User: The target is 2-amino-4-hydroxy-6-hydroxymethyldihydropteridine pyrophosphokinase from Rickettsiales: MKYIIGIGTNLGNKIENINQALNYIKDKVDIIRISSIYKSKALLKPNSPKNWDTPYFNLAILIIYNNTPLTLLKLLQSIESNMGKSRGHLTWSPRIIDLDILIAENFTYQDSKLHIPHPEFLNRDFALIPATEIAPDITYKKTSQTLISISNKFKNSKLELVKSR

The starting design is a 67-residue minibinder: MEVTISGLDKEELKELKKYQKYLRKKKGVKLILEPKSSPDTKSDKEFIAYFFEKELGIPFRFPKLLR

Where do they meet?

Advisor: The binder's first strand pairs with the target strand around Asn106 to Gln110, through backbone hydrogen bonds from binder Glu2, Thr4 and Ser6. Binder Met1, Val3 and Ile5 rest against target Phe107 or Tyr109. From the binder's second helix, Phe47 and Phe51 cover target Pro69 and Phe107, while Tyr50 and Glu55 hydrogen-bond to target Asn67 and Thr68, respectively. All structures and effects here are predicted, with no binding measurements behind them.

User: What does the binder swap A49E do?

Advisor: It is predicted to stabilize the complex and becomes the current lead. Position 49, in the second helix, makes no lasting target contact as either alanine or glutamate, so the contacts don't explain the gain.

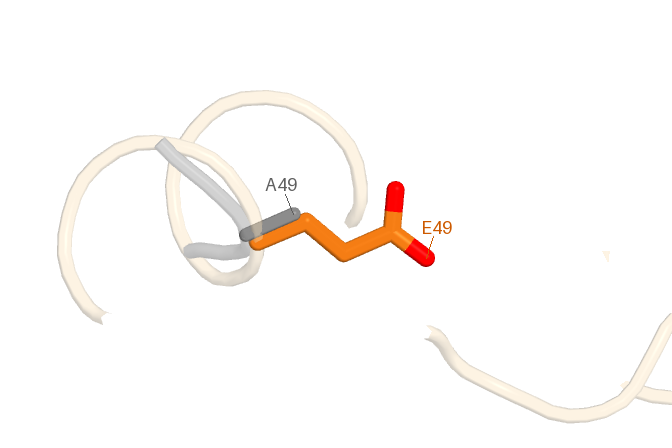
A49E, with no target residue near enough to draw; close-ups show old side chains in gray, new ones in orange and target residues in blue. In every panel, a dashed line is a polar contact in that particular model; only those that persist from model to model count as bonds in the text.

User: What about E2R + F47V + E55K?

Advisor: The calculation strongly disfavors this step, and no reliable binding arrangement emerges. In the lead, binder Phe47 lies against target Met1, Pro69 and Phe107, a span valine is probably too small to cover. The step also reverses the charges of Glu2, which pairs with target Gln110, and Glu55, which bonds to target Thr68, so no single swap can be blamed.

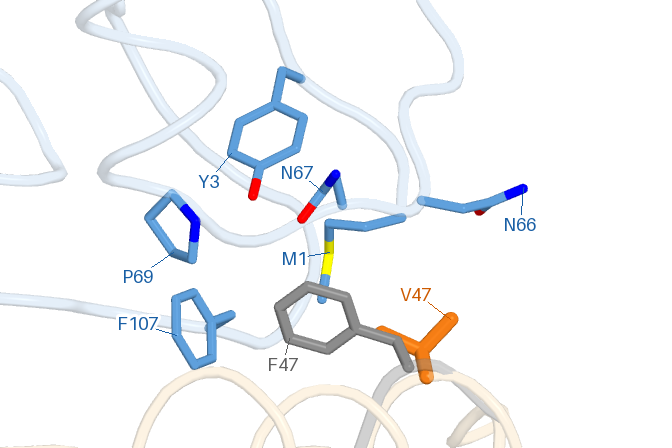
F47V laid onto the earlier design's pose, with target Met1, Pro69 and Phe107.

User: And E34A + D44E + F47L?

Advisor: The predicted effect is strongly negative, with the binder's placement uncertain. Alanine shortens second-strand Glu34, which touches target Lys142. Glutamate lengthens loop residue Asp44, which hydrogen-bonds to the backbone of target Met1. Leucine keeps position 47 hydrophobic but lacks the flat ring. Any of these could contribute.

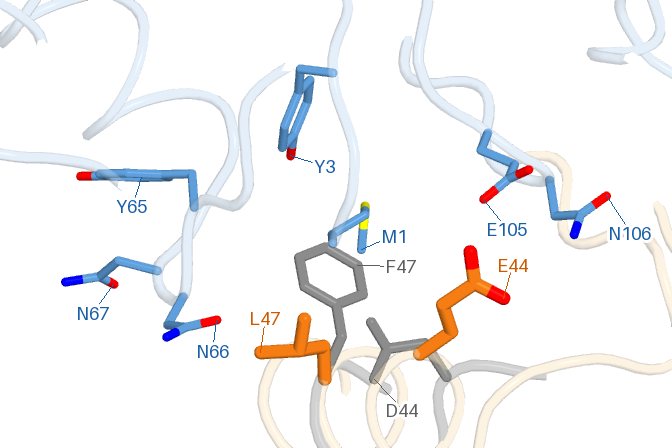
F47L and D44E, with target residues including Met1, Tyr3, Asn66 and Asn106.

User: How does T4Q fare?

Advisor: It is predicted to destabilize the complex severely. Binder Thr4 sits against target Thr108 and bonds to it through both backbone and side chain; with glutamine, no dependable pose is found. Threonine's branched shape suits a strand and holds its hydroxyl near the backbone, which a long, flexible amide probably cannot imitate.

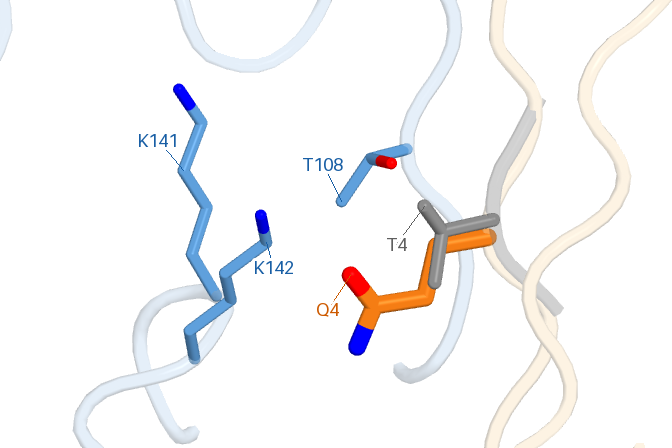
T4Q, with target Thr108, Lys141 and Lys142.

User: What happens with Y50H + E55S?

Advisor: This pair is favored by the calculation and joins A49E in the current lead. Binder His50 keeps tyrosine's hydrogen bond and packing with target Asn67 but no longer reaches target Thr68. Ser55 only grazes Thr68, where glutamate made a hydrogen bond. Close contact with Thr68 therefore seems dispensable, though these losses don't explain the gain, and neither swap can be credited alone.

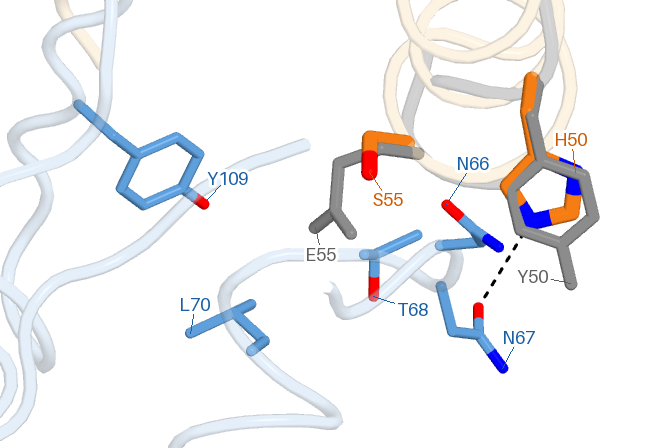
Y50H and E55S, with target residues including Asn67 and Thr68.

User: What does T41E do?

Advisor: The predicted effect is essentially neutral, so the lead stays. Thr41, in a binder loop, just brushes target Asn106. Glutamate hydrogen-bonds to that residue, packs against it and forms a salt bridge with target Lys141. Exposed polar pairs compete with water, which may be why they bring no net benefit.

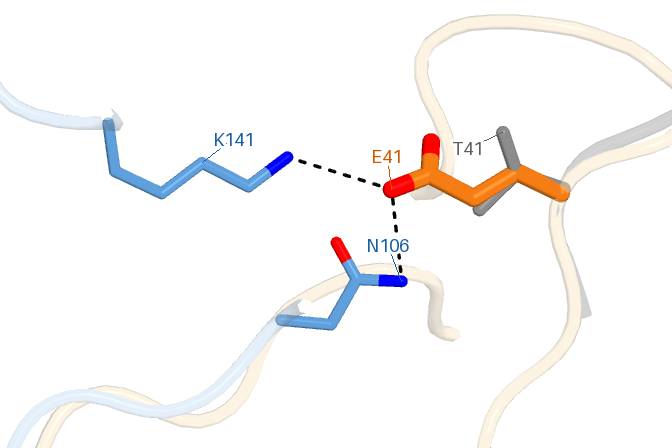
T41E, with target Asn106 and Lys141.

User: And F51M?

Advisor: The calculation disfavors it heavily. Binder Phe51 nestles among target Pro69, Phe107 and Tyr109, whereas methionine keeps only a faint contact with Phe107. A slim, flexible chain apparently cannot replace a broad ring against these cyclic side chains.

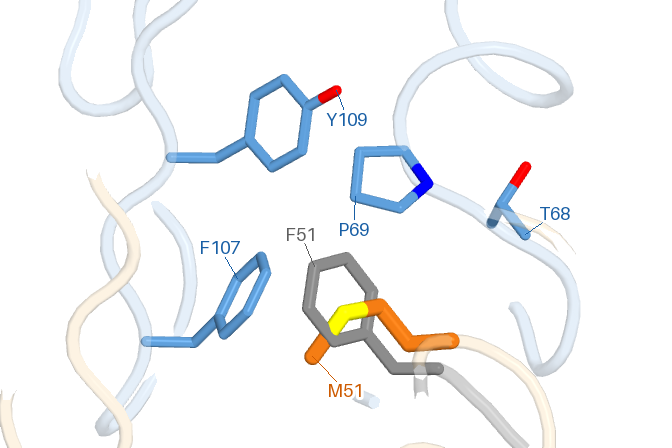
F51M, with target Thr68, Pro69, Phe107 and Tyr109.

User: What about E2F + G7L?

Advisor: Predicted stability hardly changes, and neither swap is kept. Binder Phe2 makes the same backbone pairing with target Gln110 as glutamate, and Leu7 loses glycine's marginal contact with target Asn106. Elsewhere, binder Lys36 meets Asn106 and binder Ser43 bonds to target Asn66, but binder Asp44 loses its bond to target Met1 and sits near the like-charged target Glu105. These shifts may cancel.

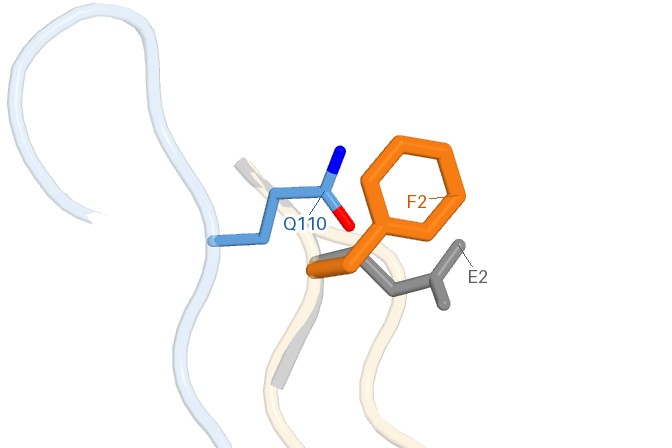
E2F, with target Gln110.

User: How does H50N + S55E do?

Advisor: It is predicted to destabilize the complex. Binder Asn50 bonds to the backbone of target Asn66, giving up histidine's bond and packing with Asn67. Glu55 regains its bond to target Thr68 and also touches Leu70, while binder Met1 and Lys54 pick up target Asp111 and Thr68. Since Glu55 also appears in earlier leads, losing the ring against Asn67 is a plausible cause, though not an isolated one.

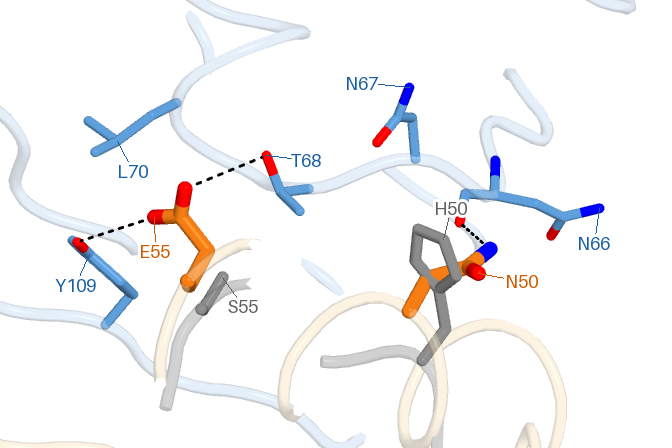
H50N and S55E, with target Asn66, Asn67, Thr68 and Leu70.

User: And G7S + F47I?

Advisor: The predicted effect is sharply negative, leaving no trustworthy pose. Isoleucine probably fills the space by target Met1, Pro69 and Phe107 less well than binder Phe47. Gly7 hardly contacts target Asn106, but serine could restrict the binder's loop, so the cause is not settled.

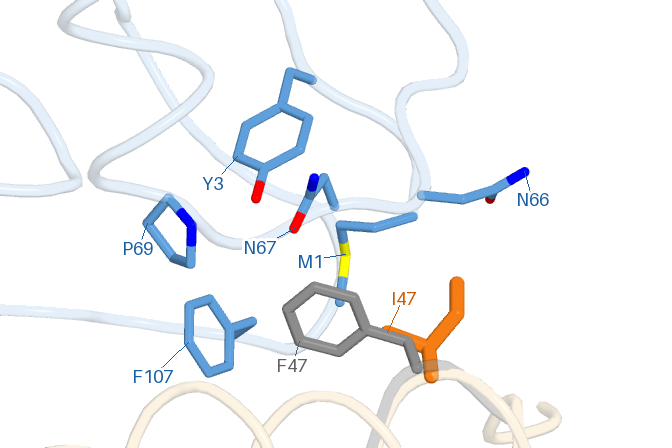
F47I laid onto the earlier design's pose, with target Met1, Pro69 and Phe107.

User: What about E2H + F47I + F51Q?

Advisor: This step is strongly disfavored, and the binder finds no convincing position. Besides changing strand residue 2 opposite target Gln110, it removes both binder rings covering target Pro69 and Phe107 and puts a polar amide on that hydrophobic surface. The ring losses are the likeliest cause.

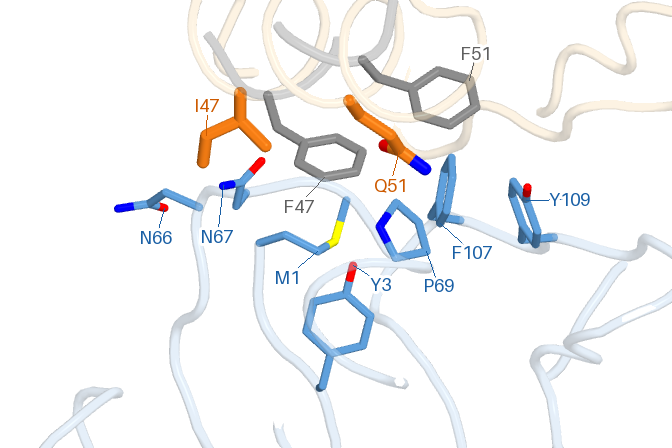
F47I and F51Q laid onto the earlier design's pose, with target Pro69, Phe107 and Tyr109.

User: How does V3Q + E34M + D44T fare?

Advisor: A large destabilization is predicted, with no well-defined pose. In the lead, binder Val3 presses on target Phe107 and Tyr109, where glutamine's amide would probably lack hydrogen-bond partners. The other swaps remove the acids that lightly touch target Lys141 and Lys142 and bond to target Met1, and may share the responsibility.

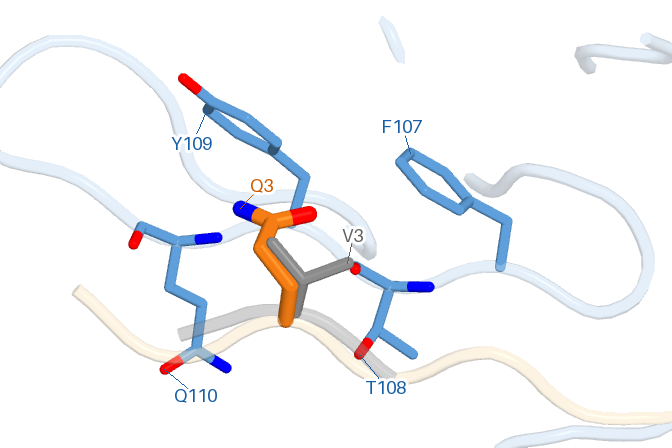
V3Q laid onto the earlier design's pose, with target Phe107 and Tyr109.

User: And I5F + F51Y + K54Y?

Advisor: The calculation disfavors it by a wide margin. Binder Phe5 still contacts target Phe107, as isoleucine does, and Tyr54 skims target Thr68, as lysine does. Binder Tyr51 keeps target Pro69 and Tyr109 but loses Phe107, while binder Met1 gains target Asp111. The bulkier residue 5 or the added hydroxyl at 51 may upset the fit around Phe107.

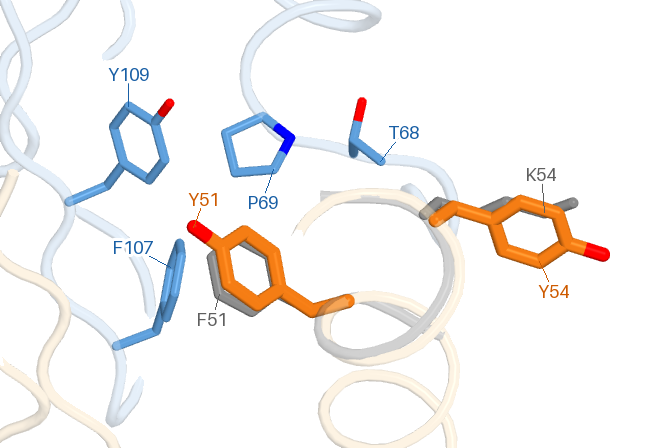
F51Y and K54Y, with target Thr68, Pro69, Phe107 and Tyr109.

User: What does T4V do?

Advisor: Its predicted effect is negative, though milder than that of T4Q. Binder Val4 keeps the backbone pairing and packing with target Thr108 but loses the side-chain hydrogen bonds. Valine has nearly threonine's shape, so this suggests that the hydroxyl matters, while the short, branched shape helps preserve the pairing.

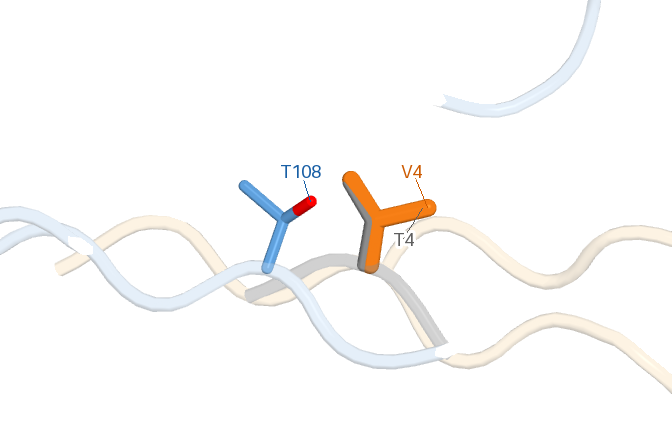
T4V, with target Thr108.

User: What about M1L + E2R + I5Y?

Advisor: These swaps are predicted to destabilize the complex greatly, and no credible pose remains. All lie in the pairing strand, where binder Met1 rests on target Tyr109, Glu2 pairs with target Gln110 and Ile5 meets target Phe107. Tyrosine may be too bulky at position 5, but its effect cannot be separated from the others.

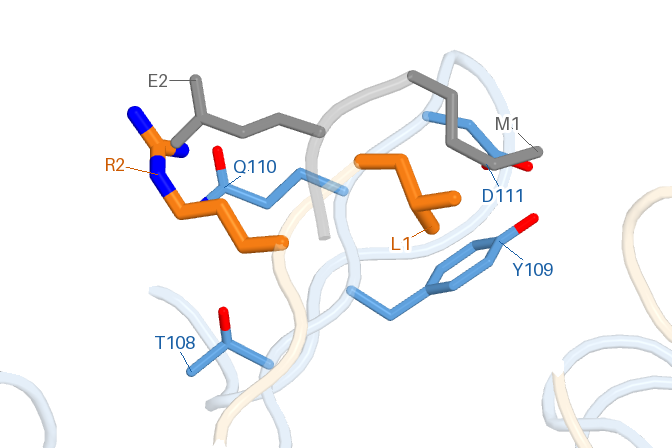
E2R and M1L laid onto the earlier design's pose, with target Tyr109, Gln110 and Asp111.

User: And V3L?

Advisor: It is strongly disfavored by the calculation. Binder Val3 fits against target Phe107 and Tyr109, while the leucine variant has no reliable placement. Both residues are hydrophobic, so shape probably matters: leucine is longer, branches farther from the backbone and is less inclined to form a strand.

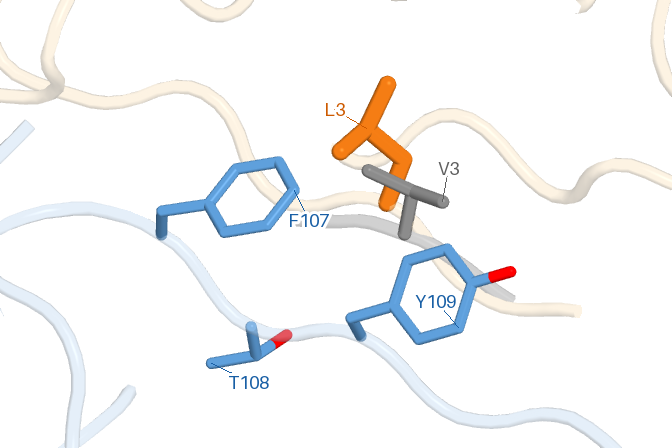
V3L laid onto the earlier design's pose, with target Phe107, Thr108 and Tyr109.

User: How does F51L fare?

Advisor: The predicted effect is large and negative. Binder Leu51 still contacts target Pro69 and Phe107 but not Tyr109, and binder Ile5 loses Phe107 too. Together with F51M, this suggests that the phenyl ring spans the patch in a way these nonaromatic chains cannot.

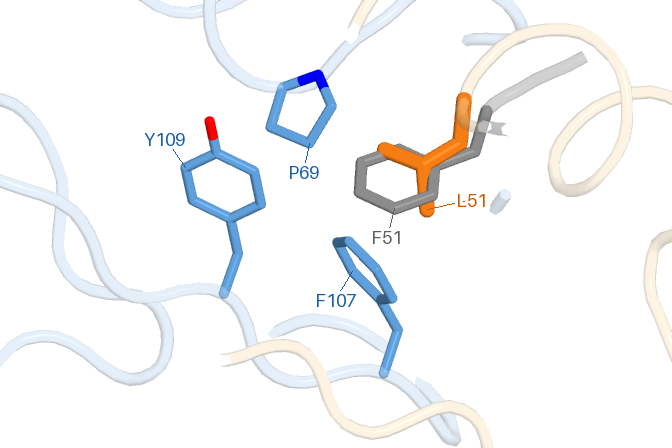
F51L, with target Pro69, Phe107 and Tyr109.

User: What about E2D + I5K + E34D?

Advisor: The calculation comes out heavily against it, with the pose unresolved. Lysine puts a charge where binder Ile5 meets target Phe107. Aspartate is a poor strand former, which could matter both at position 2, opposite target Gln110, and at 34, near target Lys141 and Lys142. Their separate effects are unknown.

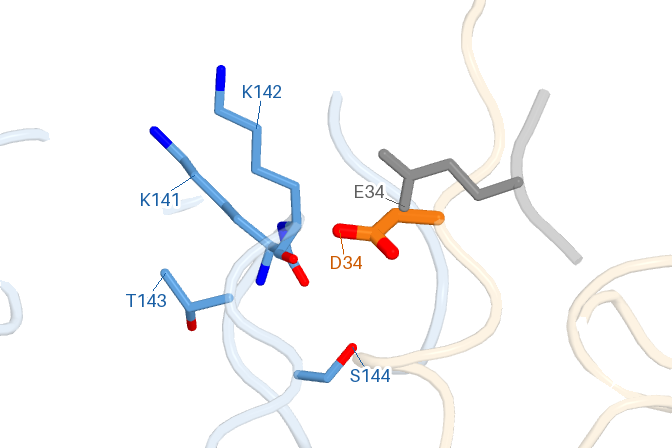
E34D laid onto the earlier design's pose, with target residues including Lys141 and Lys142.

User: And E2I + K42I + I58V?

Advisor: This step is predicted to stabilize the complex, and all three swaps enter the current lead. Binder Ile2 keeps the backbone pairing with target Gln110. In the binder's loops, Ile42 drops lysine's slight contact with target Asn106, and position 58 has no persistent target contact before or after. The contacts don't explain the gain; isoleucine's preference for strands might help at position 2, but no swap is isolated.

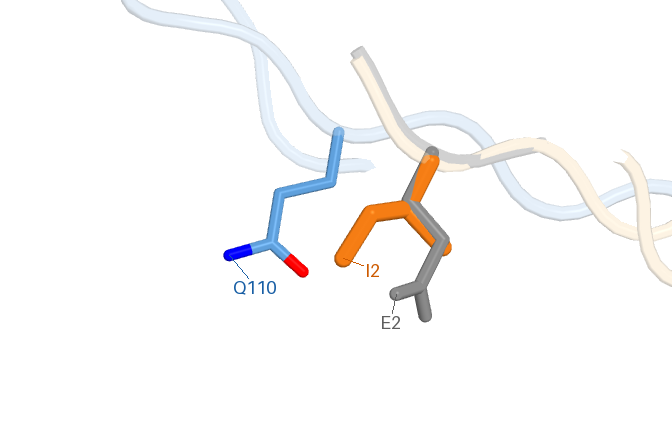
E2I, with target Gln110.

User: Which design is best overall?

Advisor: The one carrying E2I + K42I + A49E + Y50H + E55S + I58V, which the calculation favors far above the start, with a confidently predicted interface: MIVTISGLDKEELKELKKYQKYLRKKKGVKLILEPKSSPDTISDKEFIEHFFEKSLGVPFRFPKLLR

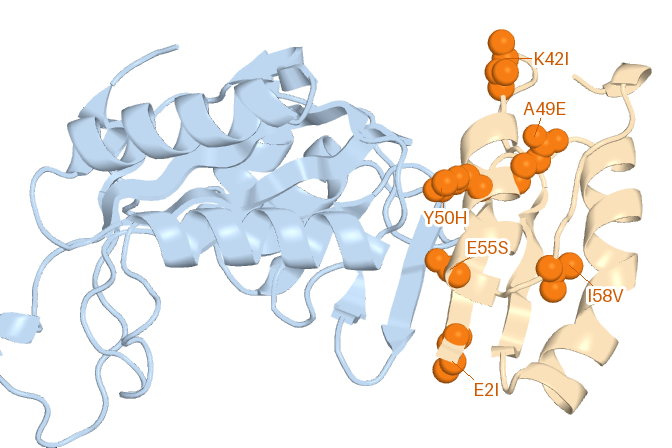
The whole final complex, with the target pale blue, the binder pale orange and side chains that differ from the start as orange spheres.

User: What does this target want from a binder?

Advisor: The predictions favor a strand that pairs with target Asn106, Thr108 and Gln110, beside a close-fitting hydrophobic cover for target Pro69, Phe107 and Tyr109. Single swaps give the clearest evidence: binder position 3 prefers compact valine, position 4 threonine with its hydroxyl, and position 51 phenylalanine. Binder Phe47 and Ile5 also look worth keeping, since every step replacing either is strongly disfavored, although always alongside other swaps. The same caution applies to binder Met1 on target Tyr109 and binder Asp44 bonding to target Met1.

At the edges, the predictions favor a hydrogen-bonding ring such as histidine at binder position 50, against target Asn67. Position 2 pairs through its backbone and accommodates glutamate, phenylalanine or isoleucine. Extra polar contacts with target Thr68, Asn106 or Lys141 bring no evident predicted benefit. The calculations argue against removing the binder's phenylalanine rings, enlarging its strand residues 3 to 5, or placing polar or charged groups against target Phe107.